Engineer: The target is a MerR family transcriptional regulator from Gammaproteobacteria, possibly just one domain of it: MSEQRPPIEAIDVEEPEALTLYQVCSILELRTEVVCEWVAEGVVQPSGKRLGEWRFAPGQIVRARRARRLQRDLELNTESLPLVLDLLGELEQLRARLRLFEKRFLE

The starting binder is a nanobody: QVQLQESGGGLVQAGGSLRLSCAASGSVTDLDVMTWYRQAPGKQREWVATMLDADYIQYASSVEGRFTLSRDNAKNTVYLQMNSLKPEDTAVYYCNLLEDIKAYWGQGTQVTVSS

Backbone model:
Amino acid sequence: MSEQRPPIEAIDVEEPEALTLYQVCSILELRTEVVCEWVAEGVVQPSGKRLGEWRFAPGQIVRARRARRLQRDLELNTESLPLVLDLLGELEQLRARLRLFEKRFLE
Amino acid sequence: QVQLQESGGGLVQAGGSLRLSCAASGSVTDLDVMTWYRQAPGKQREWVATMLDADYIQYASSVEGRFTLSRDNAKNTVYLQMNSLKPEDTAVYYCNLLEDIKAYWGQGTQVTVSS
């Protein structure tokens, strides 16, 4: 007998709506070709197979905002963005781990 | 790292209003993608509202028209104005900030709506 998960009442479960390409471009004030290039290079990763079907979850909006700041501030080319974003994420994770150790020693 | 502190909860009669606050401190870069959730006893956590941008806010159908999400960037604070409160709104309300690969949660604030 497999483990039974609690029933999910689909009609009662509500989540924020993922954004279309147009909405992302409007919110971030970016041209469509920039976001399309970012998808092609793996800077952001929407669901959906076709451009008109792309849907961007909130986490991808956060990542896109960060990419925009990095590209503007550091003038990075698009193929460098995934590496820089990943490195910054690792740095943040390491800093968070360090703070947890410091809290343990301080009580 | 970011710390979130909710406040503004309490006991209110049905039809009343409360304003919840979620103050962010630490290395906060912006308040976009701030989300409120709520959890009533014995129920699953329920999405309430998300700010994807200062001018782009989504609400759950159960609260739309009654709740308003806003922010004050100078104070690094997001507000949830709750009007026309119903007993069904009774829950612990949590704020959440999604920043890159990490989500930050507050401790929650209790809202109790008496009939």

How does it sit?

Analyst: All structures and outcomes here are model predictions, and experiments might show something different. Numbering runs sequentially along each chain, not by an antibody scheme.

In the binder's CDR1, Asp30 and Asp32 form salt bridges with target Arg69 and Arg65. CDR2 covers target Leu19, Ile27 and Pro58, while CDR3 reaches from Pro58 and Val62 to Arg66, Gly89 and Gln93. Framework residues Trp47 and Ser61 meet the target loop around Glu14.

Engineer: The first mutant is Y56D, in CDR2. Binder Tyr56 rests on target Leu19 and Ile27 and hydrogen-bonds to Gln23. What happens?

Analyst: Predicted binding is greatly reduced, and the model finds no reliable placement for the binder. A short, charged side chain probably cannot cover those two hydrophobic residues.

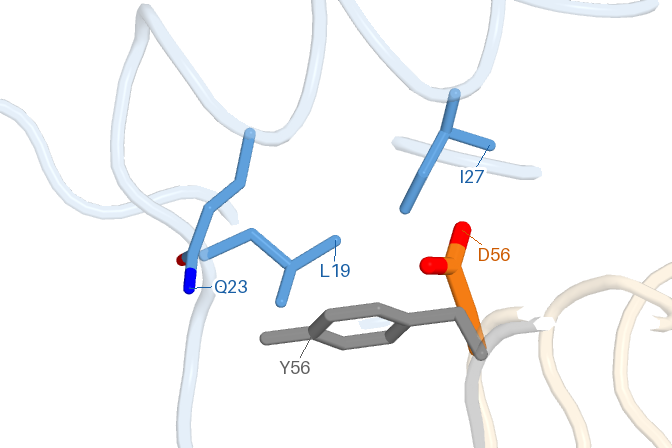
Y56D overlaid on the earlier pose near Leu19, Gln23 and Ile27, with the old side chain gray, the new one orange and target residues blue. Dashes in these pictures mark polar contacts in a single prediction; the discussion ignores those that don't recur across predictions.

Engineer: What about Y59K+L98F? Binder Tyr59 in CDR2 grazes target Glu14, and Leu98 in CDR3 lies against Pro58 and Val62.

Analyst: It ranks lower. Lys59 still only grazes Glu14, Phe98 contacts Gly59 instead of Pro58 and Val62, and binder Ile101 loses target Gly89. The changed packing points toward Phe98, but this pair cannot settle the cause.

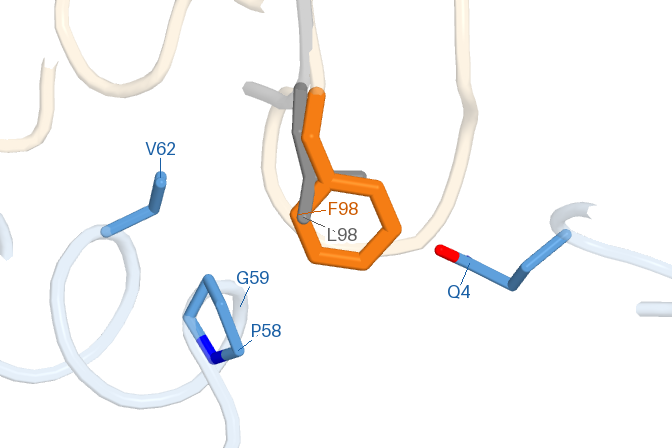
L98F with target Pro58, Gly59 and Val62.

Engineer: Y56N puts a neutral amide where the binder's tyrosine meets target Leu19, Gln23 and Ile27. How does it fare?

Analyst: The predicted effect is strongly negative, again with no dependable pose. Charge alone therefore seems not to explain Y56D, since both small polar residues give up hydrophobic coverage.

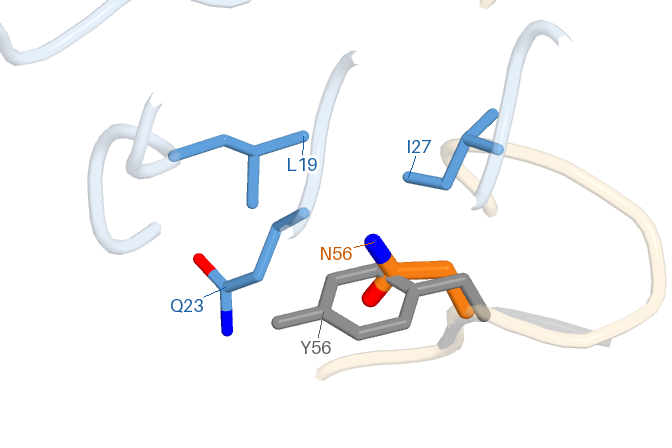
Y56N overlaid on the earlier pose near target Leu19, Gln23 and Ile27.

Engineer: And T29I? Binder Thr29, in CDR1, has no consistent contact with the target.

Analyst: Predicted binding is essentially unchanged. Ile29 just brushes target Arg69, apparently too peripheral to matter.

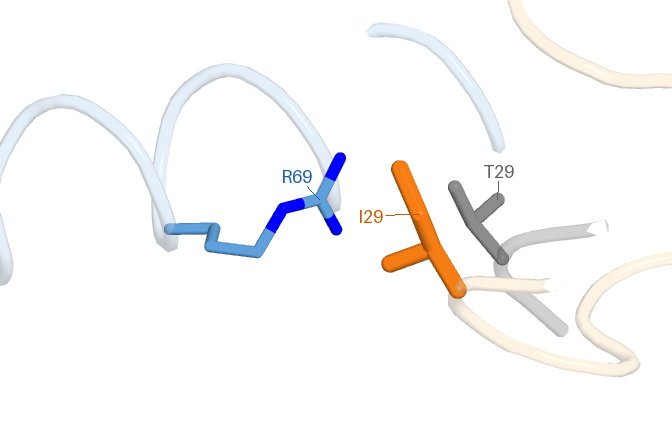
T29I with target Arg69.

Engineer: Suppose L98F comes alone, replacing the leucine against target Pro58 and Val62.

Analyst: By the model, it is less likely to bind. The ring again trades those partners for Gly59, so this edit suffices for a loss. Branched leucine probably fits this helix surface better than a broad, flat ring.

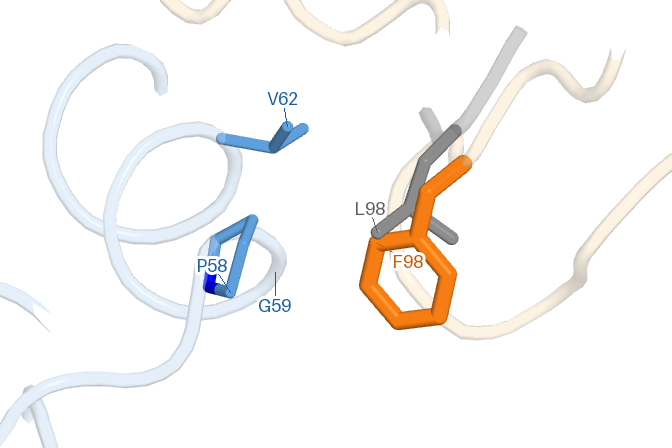
L98F with target Pro58, Gly59 and Val62.

Engineer: What does T50A do? Binder Thr50, in CDR2, makes only slight contact with target Pro16.

Analyst: It ranks far lower, and no convincing pose emerges. That faint contact does not explain so large a loss. Threonine may support the binder's own structure around CDR2.

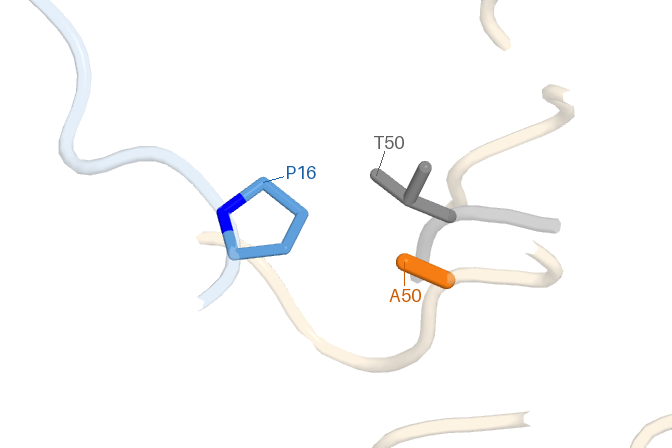
T50A with target Pro16.

Engineer: Take L52G+D53N, both in CDR2. Binder Leu52 contacts target Leu19 and Pro58 and has a backbone hydrogen bond with Arg65. Asp53 touches Ile27 and forms a salt bridge with Arg65.

Analyst: Predicted binding is sharply reduced, and the placement becomes uncertain. The pair removes a hydrophobic side chain and a charge, and glycine may loosen the loop. Their shares cannot be separated.

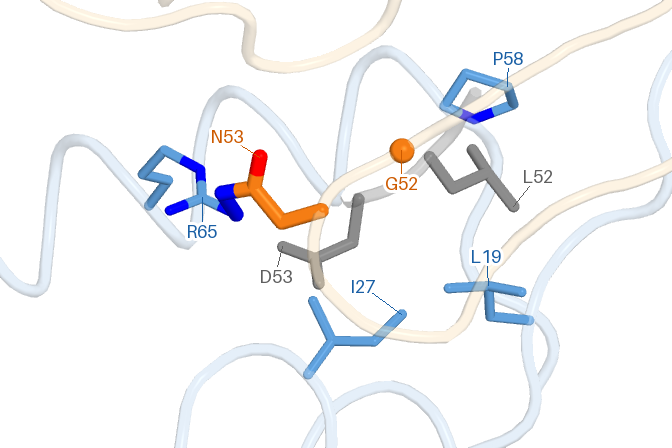
L52G+D53N with target Leu19, Ile27, Pro58 and Arg65.

Engineer: How about L52P, replacing that same leucine on target Leu19 and Pro58?

Analyst: The predicted effect is negative. Pro52 keeps the backbone hydrogen bond with Arg65 but loses both packing contacts, suggesting that this position needs a side chain with more reach.

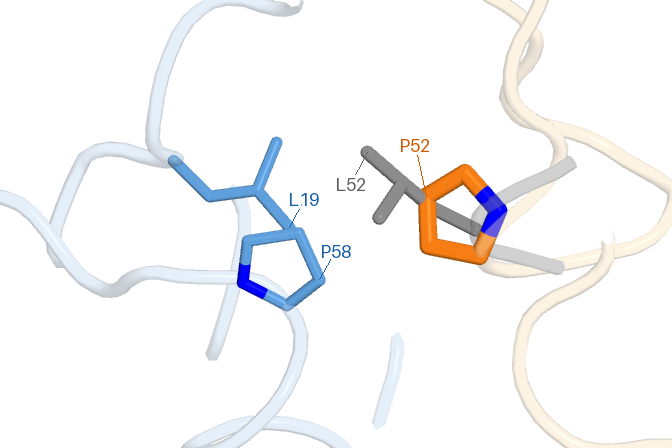
L52P with target Leu19 and Pro58.

Engineer: Next is L52Y+K102F. Binder Leu52 sits on target Leu19 and Pro58, while Lys102, in CDR3, hardly reaches Ala96.

Analyst: Predicted binding is improved, and this becomes the working design. Tyr52 keeps leucine's contacts and adds target Ile27 and Ile61, while Phe102 lies against Glu92 and Ala96. The pose shifts, and binder Asp30 loses its salt bridge with Arg69. Broader hydrophobic packing plausibly outweighs that loss, though either edit could be responsible.

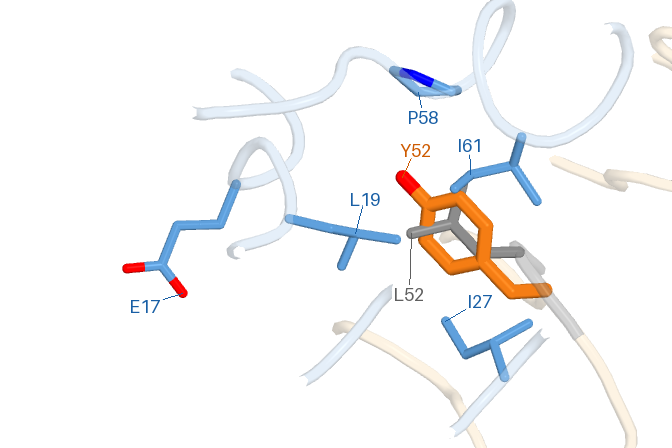
L52Y with target Glu17, Leu19, Ile27, Pro58 and Ile61.

Engineer: On that working design, what does D53M do? Binder Asp53 now only skims target Ile27 and Arg65.

Analyst: It ranks about level, so Asp53 stays. Met53 packs against Ile27, Leu28, Ile61 and Arg65. As the binder shifts, its Asp30 pairs with Arg65, but Tyr52 loses its backbone bond to that arginine and Tyr56 its packing on Gln23. The gains and losses may cancel.

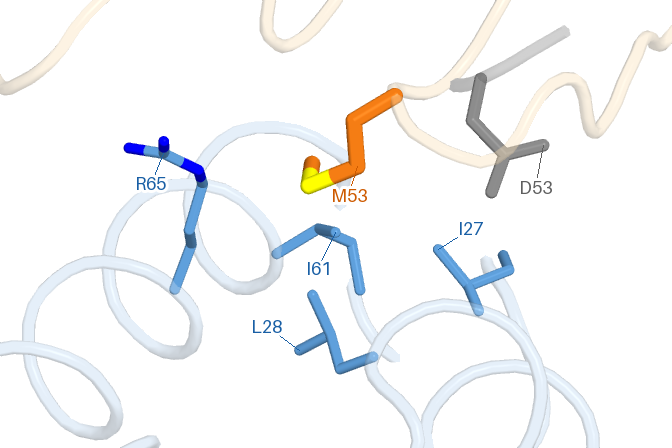
D53M with target Ile27, Leu28, Ile61 and Arg65.

Engineer: How does L98F fare in this background, where binder Leu98 rests on target Pro58?

Analyst: It ranks lower than the working design. Phe98 touches Pro58 and Gly59, and the binder moves. Its Asp30 regains Arg69 and Tyr52 bonds to the Glu17 backbone, but Tyr52 leaves Ile27. The ring again seems to disturb the fit.

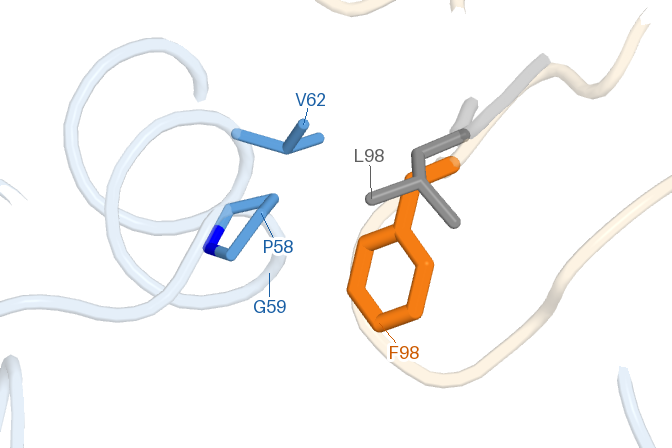
L98F with target Pro58, Gly59 and Val62.

Engineer: Consider D32Y+Y52G. Binder Asp32 touches target Val62 and pairs with Arg65. Tyr52 covers Leu19, Ile27, Pro58 and Ile61, with its backbone bonded to Arg65.

Analyst: The model makes this mutant far less likely to bind and gives it no trustworthy pose. Losing the ring probably empties the hydrophobic patch, but a salt bridge goes too, so neither edit can take sole blame.

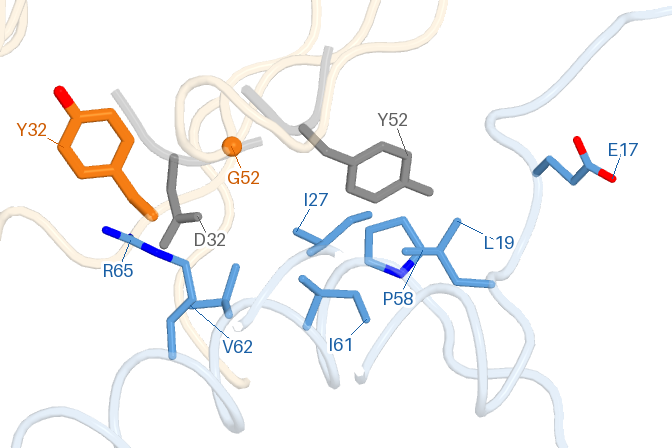
D32Y+Y52G with target Leu19, Ile27, Pro58, Ile61, Val62 and Arg65.

Engineer: What about F102N? Binder Phe102 lies against target Glu92 and Ala96.

Analyst: Predicted binding is about the same, although Asn102 makes only glancing contact with Glu92. Phe102 stays but looks dispensable, which suggests that Tyr52 supplied most of the earlier gain.

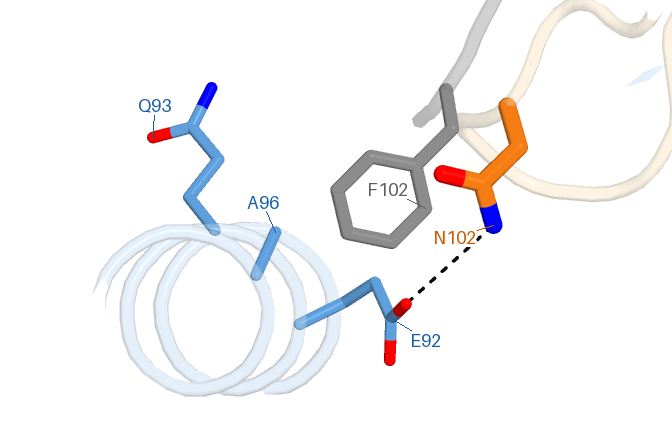
F102N with target Glu92, Gln93 and Ala96.

Engineer: And D32L+L98Y? Binder Asp32 meets target Val62 and Arg65, and Leu98 meets Pro58.

Analyst: The predicted effect is negative. Leu32 touches both old partners but cannot form a salt bridge, and Tyr98 contacts Pro58 and Gly59. The pose changes, with binder Asp30 pairing with Arg65 and Tyr52 losing its backbone bond there. This fits the trouble with rings at 98, though Leu32 may contribute.

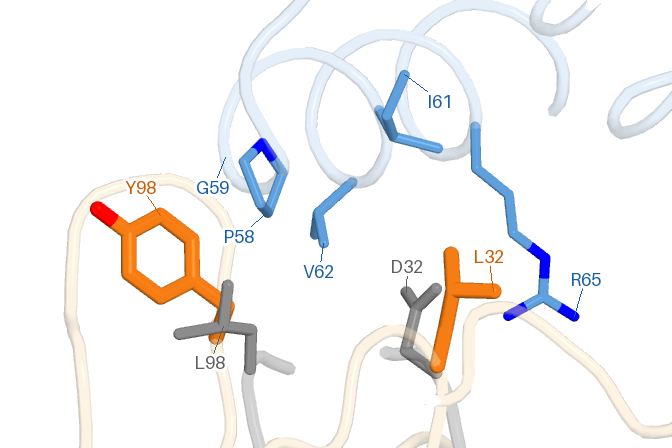
D32L+L98Y with target Pro58, Gly59, Ile61, Val62 and Arg65.

Engineer: Now Y56M. In the working design, binder Tyr56 hydrogen-bonds to target Gln23 and leans on both it and Ile27.

Analyst: This mutant ranks higher and becomes the working design. Met56 gives up the hydrogen bond but packs against Leu19, Gln23 and Ile27. In the adjusted pose, binder Asp53 settles on Ile27, while Tyr52 leaves it and bonds to the Glu17 backbone. Taken with the aspartate and asparagine results, this suggests that position 56 needs hydrophobic reach, which flexible methionine supplies well.

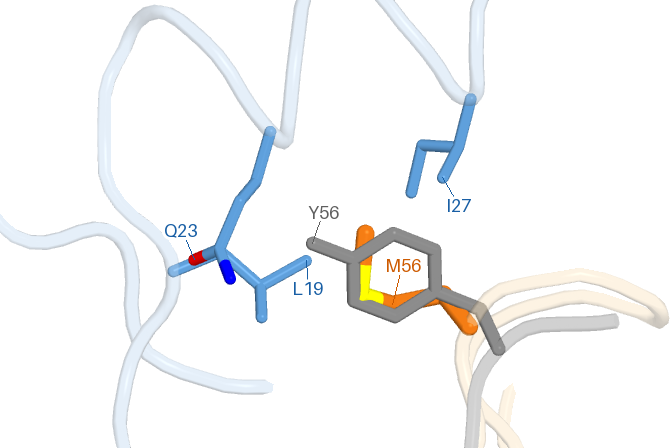
Y56M with target Leu19, Gln23 and Ile27.

Engineer: Does E99A matter? Binder Glu99, in CDR3, just brushes target Val62.

Analyst: Predicted binding is effectively unchanged, so Glu99 stays. Alanine brushes Val62 too, and the acid seems to contribute little.

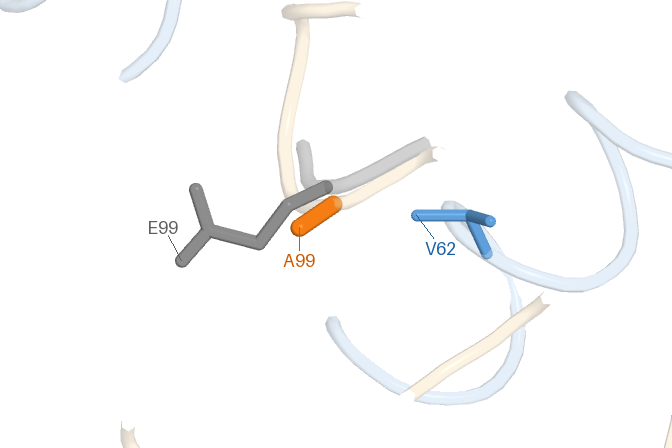
E99A with target Val62.

Engineer: What about T50S+E99K? Binder Thr50 now rests on target Pro16, and Glu99 has that light contact with Val62.

Analyst: By the model, the mutant is less likely to bind. Ser50 keeps only a faint contact with Pro16, and Lys99 puts a positive charge near target Arg69. Lost packing, repulsion or both could be the cause.

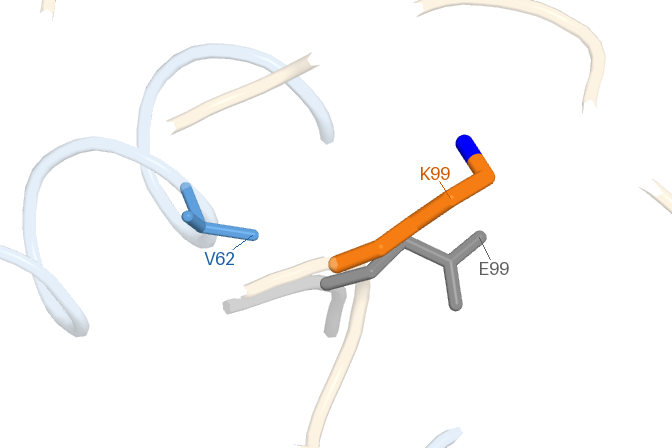
E99K with target Val62.

Engineer: Q58N shortens a CDR2 side chain. Binder Gln58 lies against target Glu17 and hydrogen-bonds to its backbone.

Analyst: It ranks about the same, and Gln58 stays. Asn58 keeps both interactions, so either amide seems to serve. Binder Trp47 gains contact with Glu17, while Ser61 loses its hydrogen bonds with Glu14.

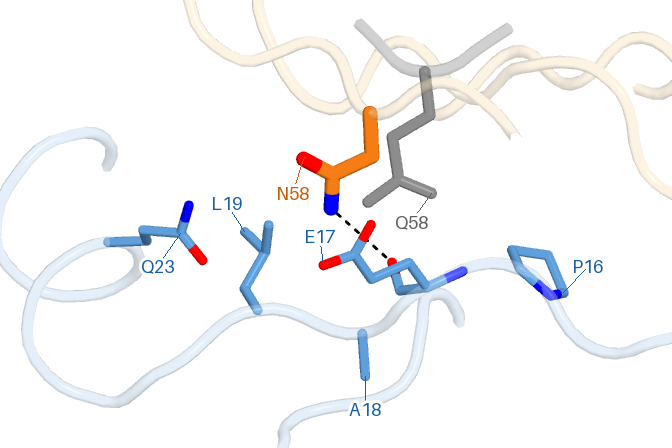
Q58N with target Pro16, Glu17, Ala18, Leu19 and Gln23.

Engineer: What does I101T do? Binder Ile101, in CDR3, sits against target Gly89 and Gln93.

Analyst: The predicted effect is positive, and the edit joins the working design. Thr101 packs against Glu92 and Gln93 and hydrogen-bonds to Glu92. Binder Leu98 also regains target Val62, and Asp100 adds contact with Arg63. Threonine keeps a branched shape while offering a hydroxyl, which probably suits this polar helix face.

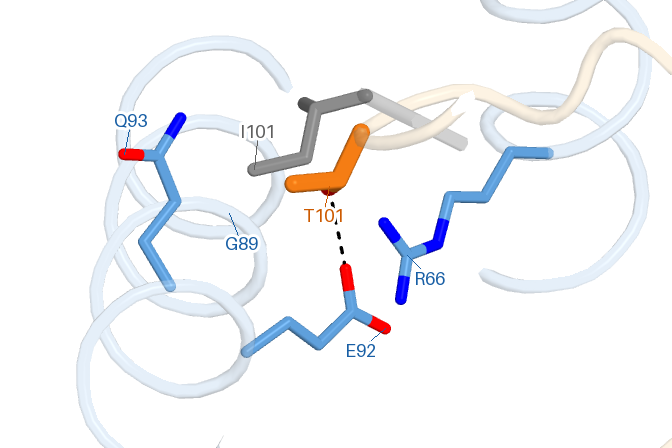
I101T with target Arg66, Gly89, Glu92 and Gln93.

Engineer: Which design comes out best overall?

Analyst: The one carrying L52Y+Y56M+I101T+K102F. It ranks far higher than the start, and its interface is predicted with confidence.

Its sequence is: QVQLQESGGGLVQAGGSLRLSCAASGSVTDLDVMTWYRQAPGKQREWVATMYDADMIQYASSVEGRFTLSRDNAKNTVYLQMNSLKPEDTAVYYCNLLEDTFAYWGQGTQVTVSS

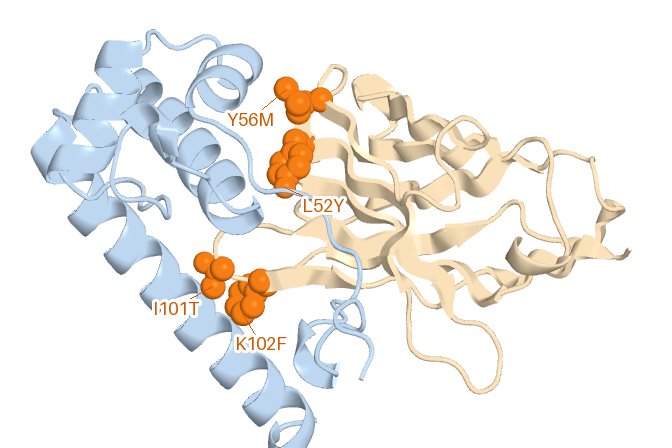
The final complex, with the target pale blue, the binder pale orange and side chains that differ from the start as orange spheres.

Engineer: So what does this target want from a binder?

Analyst: The predictions favor substantial hydrophobic side chains in CDR2, with binder Tyr52 over target Leu19, Pro58 and Ile61, and Met56 over Leu19, Gln23 and Ile27. They also favor Thr50 by target Pro16, leucine at 98 against Pro58 and Val62, and a small hydrogen-bond donor at 101 facing Glu92.

Around that core, the binder's aspartates at 30, 32, 53 and 100 pair with target Arg69, Arg65 and Arg66, although 53 also accepts methionine. Binder positions 29, 58, 99 and 102 each tolerate the single edit tried.

The model disfavors small polar residues at 56, proline at 52, alanine at 50 and aromatic rings at 98. Glycine at 52, replacement of Asp32, serine at 50 and lysine at 99 also look risky, but that evidence comes only from paired edits.